# Editing a nanobody against a mannose-specific PTS IIA component

The nanobody studied here covers two helical stretches and their connecting loop on the mannose-specific IIA component of the phosphotransferase system (PTS) from Oceanotoga. This surface mixes polar and hydrophobic side chains, with an aromatic ring in the loop.

Target sequence: MIGIVVSSHGNLAEGVLDSLGMIMGVPENVKAVCLKNNLGIEEFNKQLSKTLNEVKSSDGVLILTDLQSGTPYNSSVYFSTSKLFDFEIEIIAGLNLGMLLEVCAQRDFSNLKSLKTIALNAGRQSINSFEKILDIDEQEEEL

Starting nanobody: DVQLQASGGGSVQAGGSLRLSCVASQNVSTFLVLGWYRQVPGSQRERVALIADDYIDYAGSVEGRFTISRDNAKNSIYLQMNNLKPEDSAVYYCRASRVLSYWGQGTQVTVSS

The two are predicted to dock like this:
């Protein structure tokens, strides 16, 4: 089972996980790591490292972060490139609920590389707007 | 409610070819993931191939021998299986998924040595 870490500035990661639980139940091996105002980067990195070990598997770990180049993202890149872990790590920025929902639905049917692509596609496709369709024939009526 | 109808299975000698087909009751372009999976009795269902938009992935055991494709106009998913081996014998299931998974009923492939 591919492990999932959701990481963010503030409580965003915990909030998205709470919303996921309402929609599909509490998922296994999905954990949140939040950067809090009252904790420094060193304590955040300790929590991130601990959480990666809690969800690790031979299938790898996918980390979903809020902002590219933010602390959650940069710390994740550091852990992924430093050879500190014996499992594969993939990292995405731009977390949203649609991305997380699809990741949890697909992770038992995909490998880590495929799941990363699925997550990117799902996250982008979950951003939509309402579109009103106009009736073009109204402009050509006769009477 | 989505329905998938799988077909194209059968018995073939090792080295032979088969083409599996799966027809969906709605447009396959509405799903995020389309795929083929297989299962032998007493084992878990395993991934054979999947499509996610422009991305295609194969299990290592079938890479270079199998080709997954889709035809949106026919609401269909295909698996071309070449150079079949006895270890490819299984029930093959098609899958279409966006959050929820929809599965075909399965089609038996039997490869004799």
């Amino acid at each position: 089972m591919i492990g999932i870490v959701v990481s963010s500035h503030g409580n965003l990661a915990e909030g998205v996980l709470d919303s996921l639980g309402m929609i599909m139940g509490v998922p296994e091996n999905v954990k949140a790591v939040c950067l809090k105002n009252n904790l420094g980067i060193e304590e955040f990195n300790k929590q991130l490292s601990k959480t990666l070990n809690e969800v690790k598997s031979s299938d790898g770990v996918l980390i979903l972060t809020d902002l590219q180049s933010g602390t959650p993202y940069n710390s994740s890149v550091y852990f992924s490139t430093s050879k500190l872990f014996d499992f594969e790590i993939e990292i995405i920025a731009g977390l949203n609920l649609g991305m997380l929902l699809e990741v949890c639905a697909q992770r038992d049917f995909s490998n880590l590389k495929s799941l990363k692509t699925i997550a990117l596609n799902a996250g982008r496709q979950s951003i939509n707007s309402f579109e009103k369709i106009l009736d073009i024939d109204e402009q050509e009526e006769e009477l | 409610d989505v329905q998938l109808q799988a077909s194209g299975g059968g018995s073939v000698q090792a080295g032979g070819s088969l083409r599996l087909s799966c027809v969906a009751s709605q447009n396959v372009s509405t799903f995020l993931v389309l795929g083929w999976y297989r299962q032998v009795p007493g084992s878990q269902r395993e991934r054979v191939a999947l499509i996610a938009d422009d991305y295609i992935d194969y299990a290592g055991s079938v890479e270079g021998r199998f080709t997954i494709s889709r035809d949106n106009a026919k609401n269909s998913i295909y698996l071309q299986m070449n150079n079949l081996k006895p270890e490819d014998s299984a029930v093959y299931y098609c899958r279409a998924s966006r959050v929820l998974s929809y599965w075909g009923q399965g089609t038996q492939v039997t490869v004799s040595s």

All structures are computed, so every effect on binding is a prediction, not a measurement. Numbering is sequential along each chain and follows no antibody scheme.

## p.Ser101Glu

The first mutant, with p.Ser101Glu in CDR3, ranks far worse than the starting design. The serine only grazes target Phe109, and with glutamate no reliable binding pose emerges. A longer, charged side chain may be unwelcome beside that ring, but so faint a contact explains little.

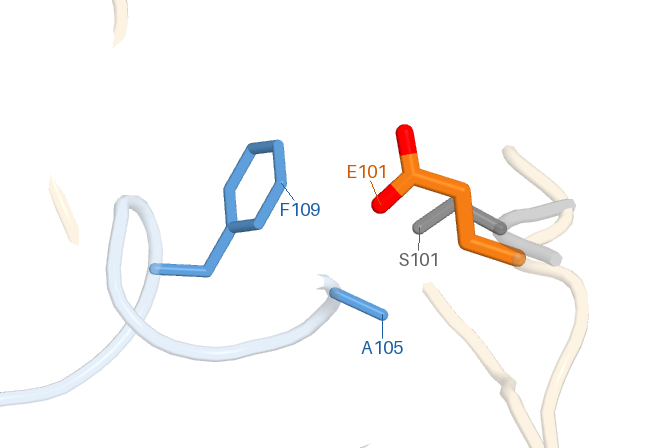
The p.Ser101Glu edit overlaid on the earlier pose, with the old side chain gray, the new one orange, and target Ala105 and Phe109 blue. Here and below, any dashes link polar atoms that lie close in one sampled model; some don't hold up in repeat predictions, and the text doesn't count them.

## p.Leu32Ile and p.Val33Met

Combining p.Leu32Ile and p.Val33Met in CDR1 gives a mutant predicted to bind far worse than the start. Binder Leu32 originally rests against target Glu102, Asn121 and Ala122, and binder Val33 against target Gln106 and Ile118. The mutant cannot be placed with confidence. Both replacements are hydrophobic, which suggests a problem of shape, from either isoleucine's branch near the backbone or methionine's length.

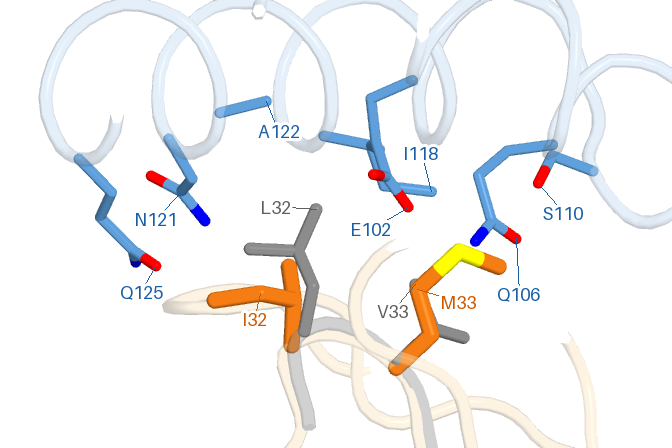
The p.Leu32Ile and p.Val33Met edits on the earlier pose, near target Glu102, Gln106, Ile118 and Asn121.

## p.Leu32Ile and p.Asp57Glu

Paired with p.Asp57Glu in CDR2, p.Leu32Ile again ranks far worse than the start. Binder Asp57 lightly brushes target Asn111 and Ser114, and glutamate extends the same charge by one carbon. The mutant's pose is uncertain. Suspicion falls on the shared isoleucine, although neither pairing isolates it.

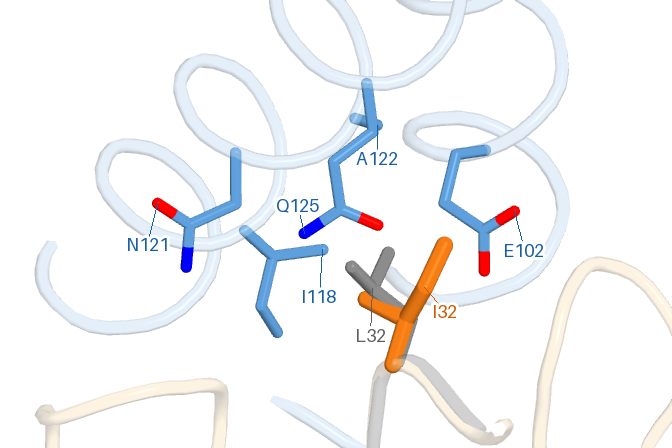
The p.Leu32Ile edit on the earlier pose, beside target Glu102, Asn121 and Ala122.

## p.Leu32Tyr and p.Arg95His

With p.Leu32Tyr in CDR1 and p.Arg95His in CDR3, the nanobody is predicted to bind much worse than the start. Its Arg95 originally hydrogen-bonds to target Gln106 and lies against target Phe109. Histidine has less reach, while tyrosine adds bulk where leucine meets the helices. Either could explain why no convincing complex forms.

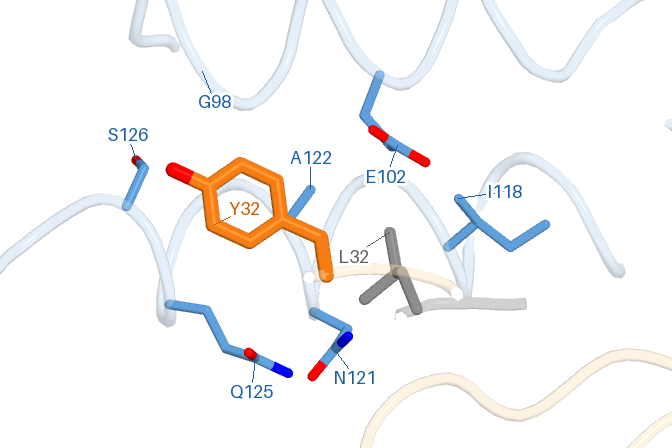
The p.Leu32Tyr edit among target Glu102, Asn121, Ala122 and Gln125.

## p.Arg95Trp

The single edit p.Arg95Trp ranks far worse than the start. With no dependable pose, there is no sign that tryptophan pairs with target Phe109. Arginine probably suits this site because its flexible chain and flat, charged tip can lie against a ring while donating a hydrogen bond to target Gln106.

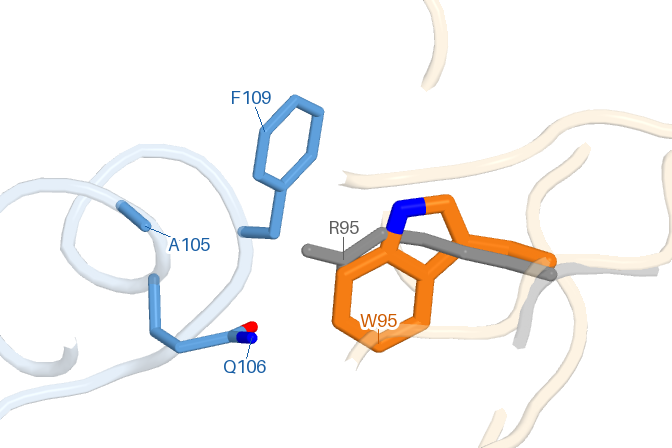
The p.Arg95Trp edit on the earlier pose, with target Ala105, Gln106 and Phe109.

## p.Asp53Tyr and p.Arg95Lys

A mutant carrying p.Asp53Tyr in CDR2 and p.Arg95Lys in CDR3 also ranks far worse than the start. Binder Asp53 only skims target Asn121, and the new contacts are unresolved. Lysine keeps arginine's charge without its flat hydrogen-bonding group, so charge alone may be insufficient, though the bulky tyrosine could also be responsible.

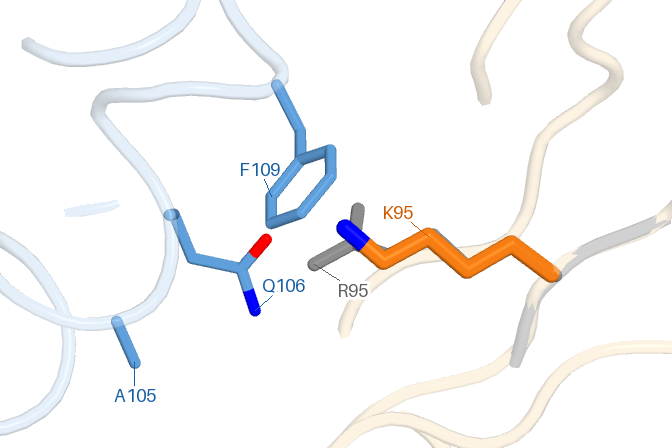
The p.Arg95Lys edit on the earlier pose, with target Ala105, Gln106 and Phe109.

## p.Leu32Asn and p.Arg98Asn

Together, p.Leu32Asn in CDR1 and p.Arg98Asn in CDR3 yield a nanobody predicted to bind far worse than the start. Binder Arg98 originally hydrogen-bonds to target Gln125, which the shorter asparagine may not reach. The packing leucine also becomes polar, and no trustworthy pose remains to help separate the effects.

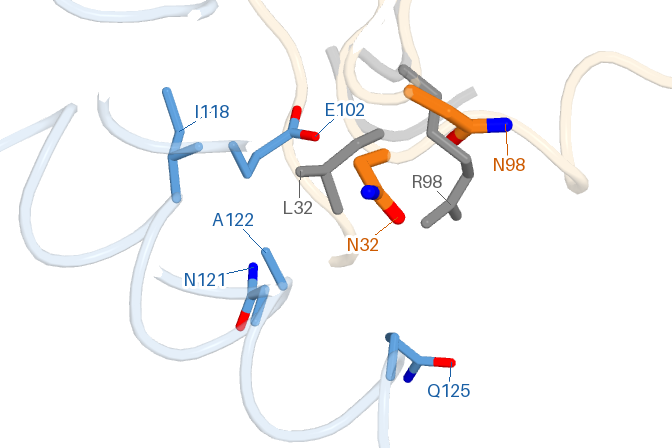
The p.Leu32Asn and p.Arg98Asn edits near target Glu102, Asn121 and Gln125.

## p.Thr30Arg

The CDR1 edit p.Thr30Arg ranks better than the start. Threonine has no consistent contact, whereas arginine just reaches Glu141 and Glu142 in the target's acidic tail. Attraction between opposite charges is a plausible cause, though these contacts are too light to establish it. This mutant becomes the best design so far, and its Arg30 is carried forward.

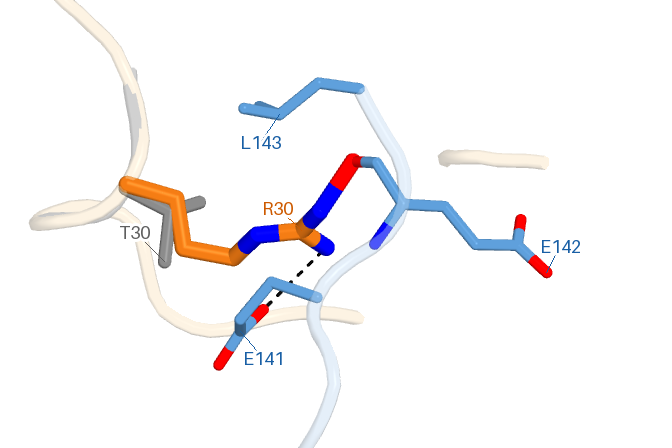
The p.Thr30Arg edit with target Glu141, Glu142 and Leu143.

## p.Leu32Ser

Adding p.Leu32Ser to the best design so far leaves its rank about the same. Leucine's packing against target Glu102, Asn121 and Ala122 gives way to a hydrogen bond from serine to that glutamate. One interaction seems to compensate for the other, so hydrophobic bulk is not essential here, at least with binder Arg30 present. The edit is not kept.

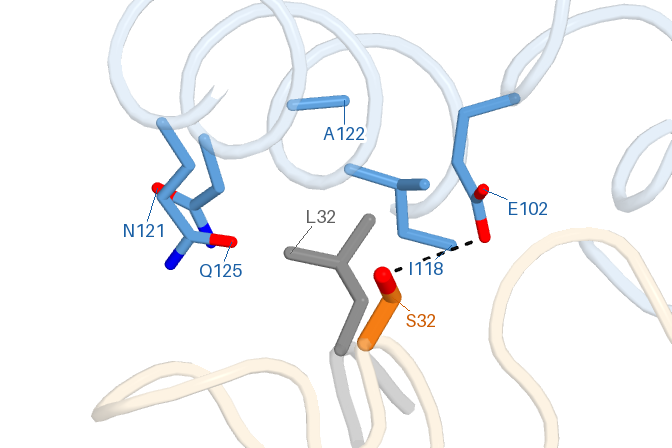
The p.Leu32Ser edit beside target Glu102, Asn121 and Ala122.

## p.Arg30Ile and p.Arg95Met

The mutant with p.Arg30Ile and p.Arg95Met is predicted to bind far worse than the best design so far. It loses a positive charge near the target's tail and the hydrogen-bond donor that serves target Gln106 from binder position 95. No reliable pose is found, and either loss may contribute.

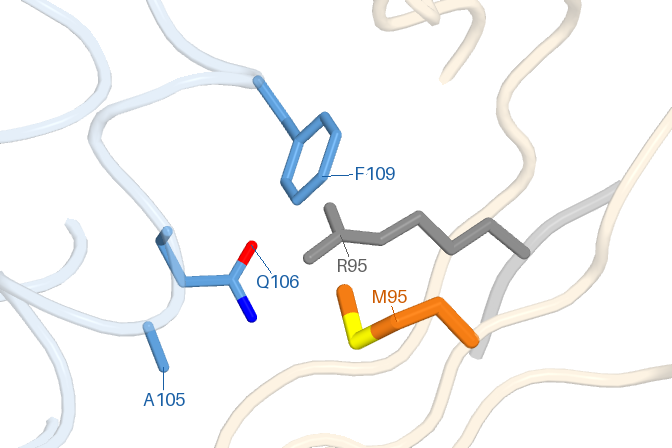
The p.Arg95Met edit with target Ala105, Gln106 and Phe109.

## p.Ser97Asn

On its own, p.Ser97Asn in CDR3 ranks far worse than the best design so far. The serine hydrogen-bonds to target Gln106. Asparagine can form such bonds too, yet the mutant's placement is doubtful, suggesting that the spacing here suits a small hydroxyl better than a larger amide.

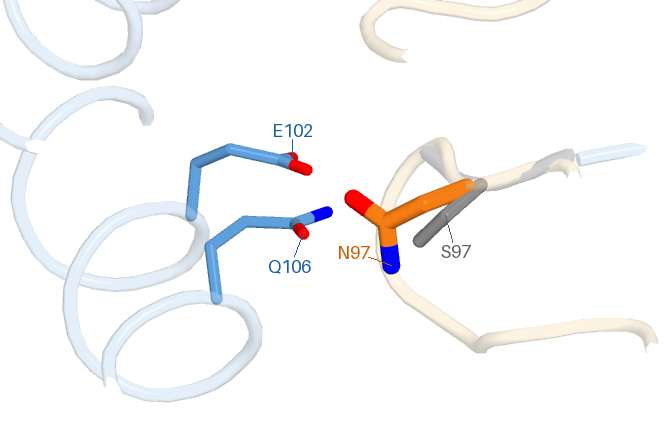
The p.Ser97Asn edit on the earlier pose, near target Glu102 and Gln106.

## p.Val99Leu and p.Leu100Ile

With p.Val99Leu and p.Leu100Ile in CDR3, the nanobody is predicted to bind better than the best design so far. In that design, binder Val99 makes a backbone hydrogen bond to target Glu102 but no longer packs against target Leu101 as it does at the start. Leucine keeps the bond and nestles against both residues. Binder position 100 has no steady contact before or after. Leucine's longer reach is thus the likelier cause, although the edits are not tested apart. Both join binder Arg30 in the new best design so far.

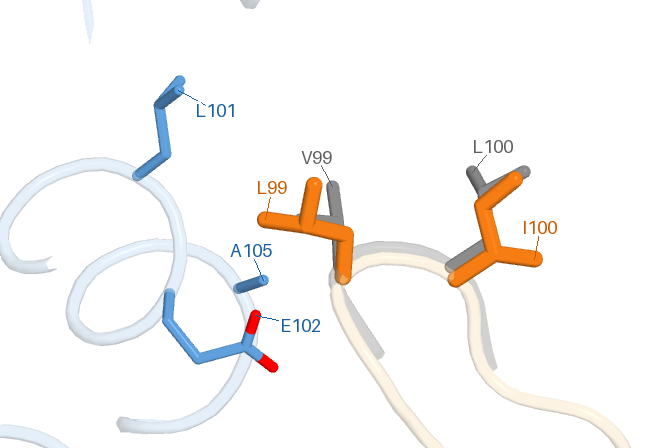
The p.Val99Leu and p.Leu100Ile edits with target Leu101, Glu102 and Ala105.

## p.Arg95Val and p.Leu99Met

Against this updated design, the combination of p.Arg95Val and p.Leu99Met ranks far worse. Valine cannot reproduce arginine's hydrogen bond to target Gln106, and methionine may fit target Leu101 less snugly than leucine does. The new contacts are uncertain, but the earlier mutants make loss of the arginine the stronger suspect.

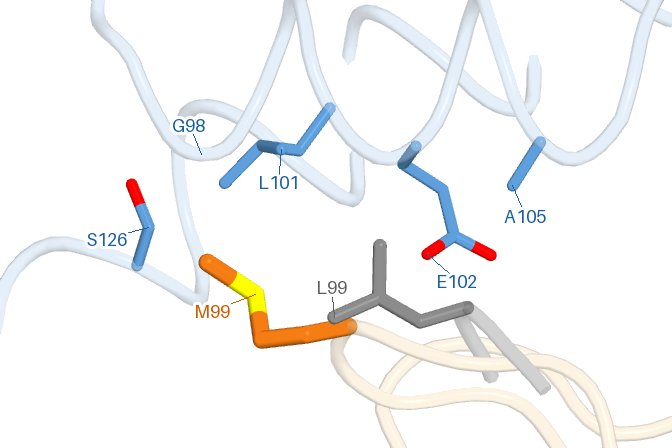
The p.Leu99Met edit near target Leu101, Glu102 and Ala105.

## p.Arg98Leu

The p.Arg98Leu mutant is predicted to bind much worse than the best design so far. Leucine's side chain cannot hydrogen-bond to target Gln125, and no credible pose appears. This lone edit shows that the position matters, presumably through arginine's reach, hydrogen bonding or charge.

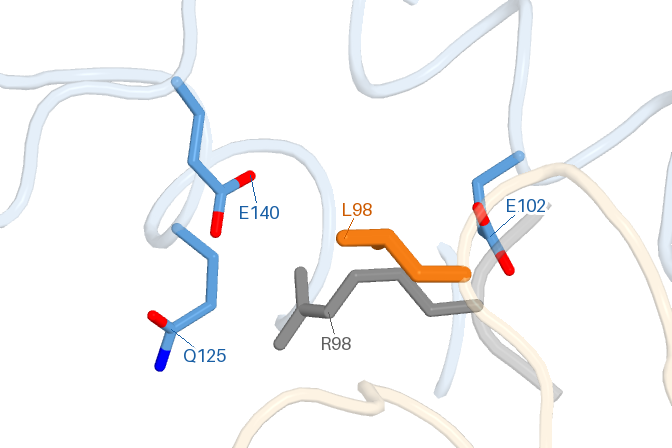
The p.Arg98Leu edit with target Glu102, Gln125 and Glu140.

## p.Arg95Lys and p.Arg98Asn

Introducing p.Arg95Lys with p.Arg98Asn gives a mutant that ranks far worse than the best design so far. The arginines that bond to target Gln106 and Gln125 both become shorter polar residues, and the complex is poorly defined. Polarity alone appears insufficient at one or both sites.

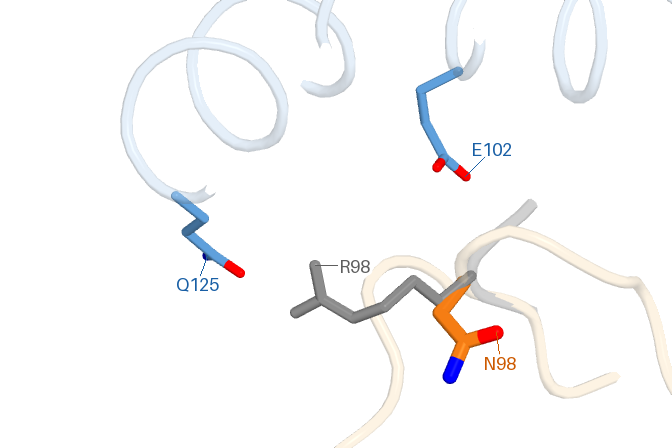
The p.Arg98Asn edit on the earlier pose, beside target Glu102 and Gln125.

## The design with p.Thr30Arg, p.Val99Leu and p.Leu100Ile

The best design overall carries p.Thr30Arg, p.Val99Leu and p.Leu100Ile. It is predicted to bind far better than the start, with a confidently modeled interface.

Final nanobody: DVQLQASGGGSVQAGGSLRLSCVASQNVSRFLVLGWYRQVPGSQRERVALIADDYIDYAGSVEGRFTISRDNAKNSIYLQMNNLKPEDSAVYYCRASRLISYWGQGTQVTVSS

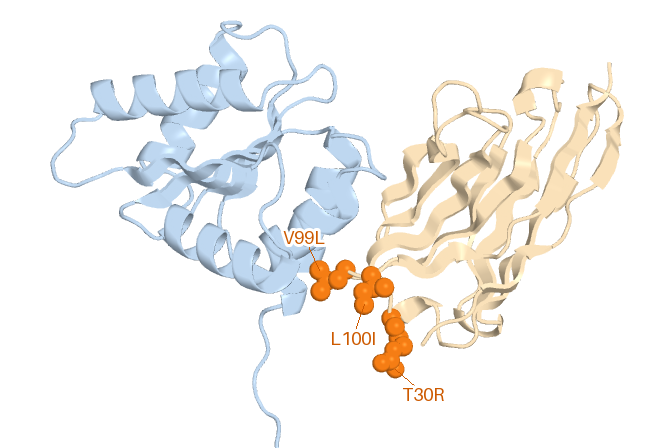
The whole final complex, with the target pale blue, the binder pale orange and side chains that differ from the start as orange spheres.

## What this target wants from a binder

The predictions favor a binder that surrounds target Gln106 and Phe109. Binder Arg95 engages both, while binder Ser97 hydrogen-bonds to the glutamine and binder Val33 rests against it. The nanobody's framework aromatics, Tyr37 and Trp103, pack against the phenylalanine, and the tyrosine also bonds to its backbone. Nearby, binder Arg47, Leu50, Tyr55 and Asp57 cover target Asn111, Ser114 and Thr117, though no mutant isolates their contribution.

On the binder, the favored pattern is arginine at 95 and 98, a small hydroxyl at 97, leucine at 99 (tested with isoleucine at 100) facing target Leu101, and arginine at 30 near the acidic tail. Position 32 accepts either leucine's packing or serine's hydrogen bond.

The predictions argue most directly against tryptophan at binder position 95, asparagine at 97, leucine at 98 and glutamate at 101, and every mutant lacking binder Arg95 ranks far worse. They favor preserving the CDR3 hydrogen bonds while adding complementary charge and modest hydrophobic reach around them.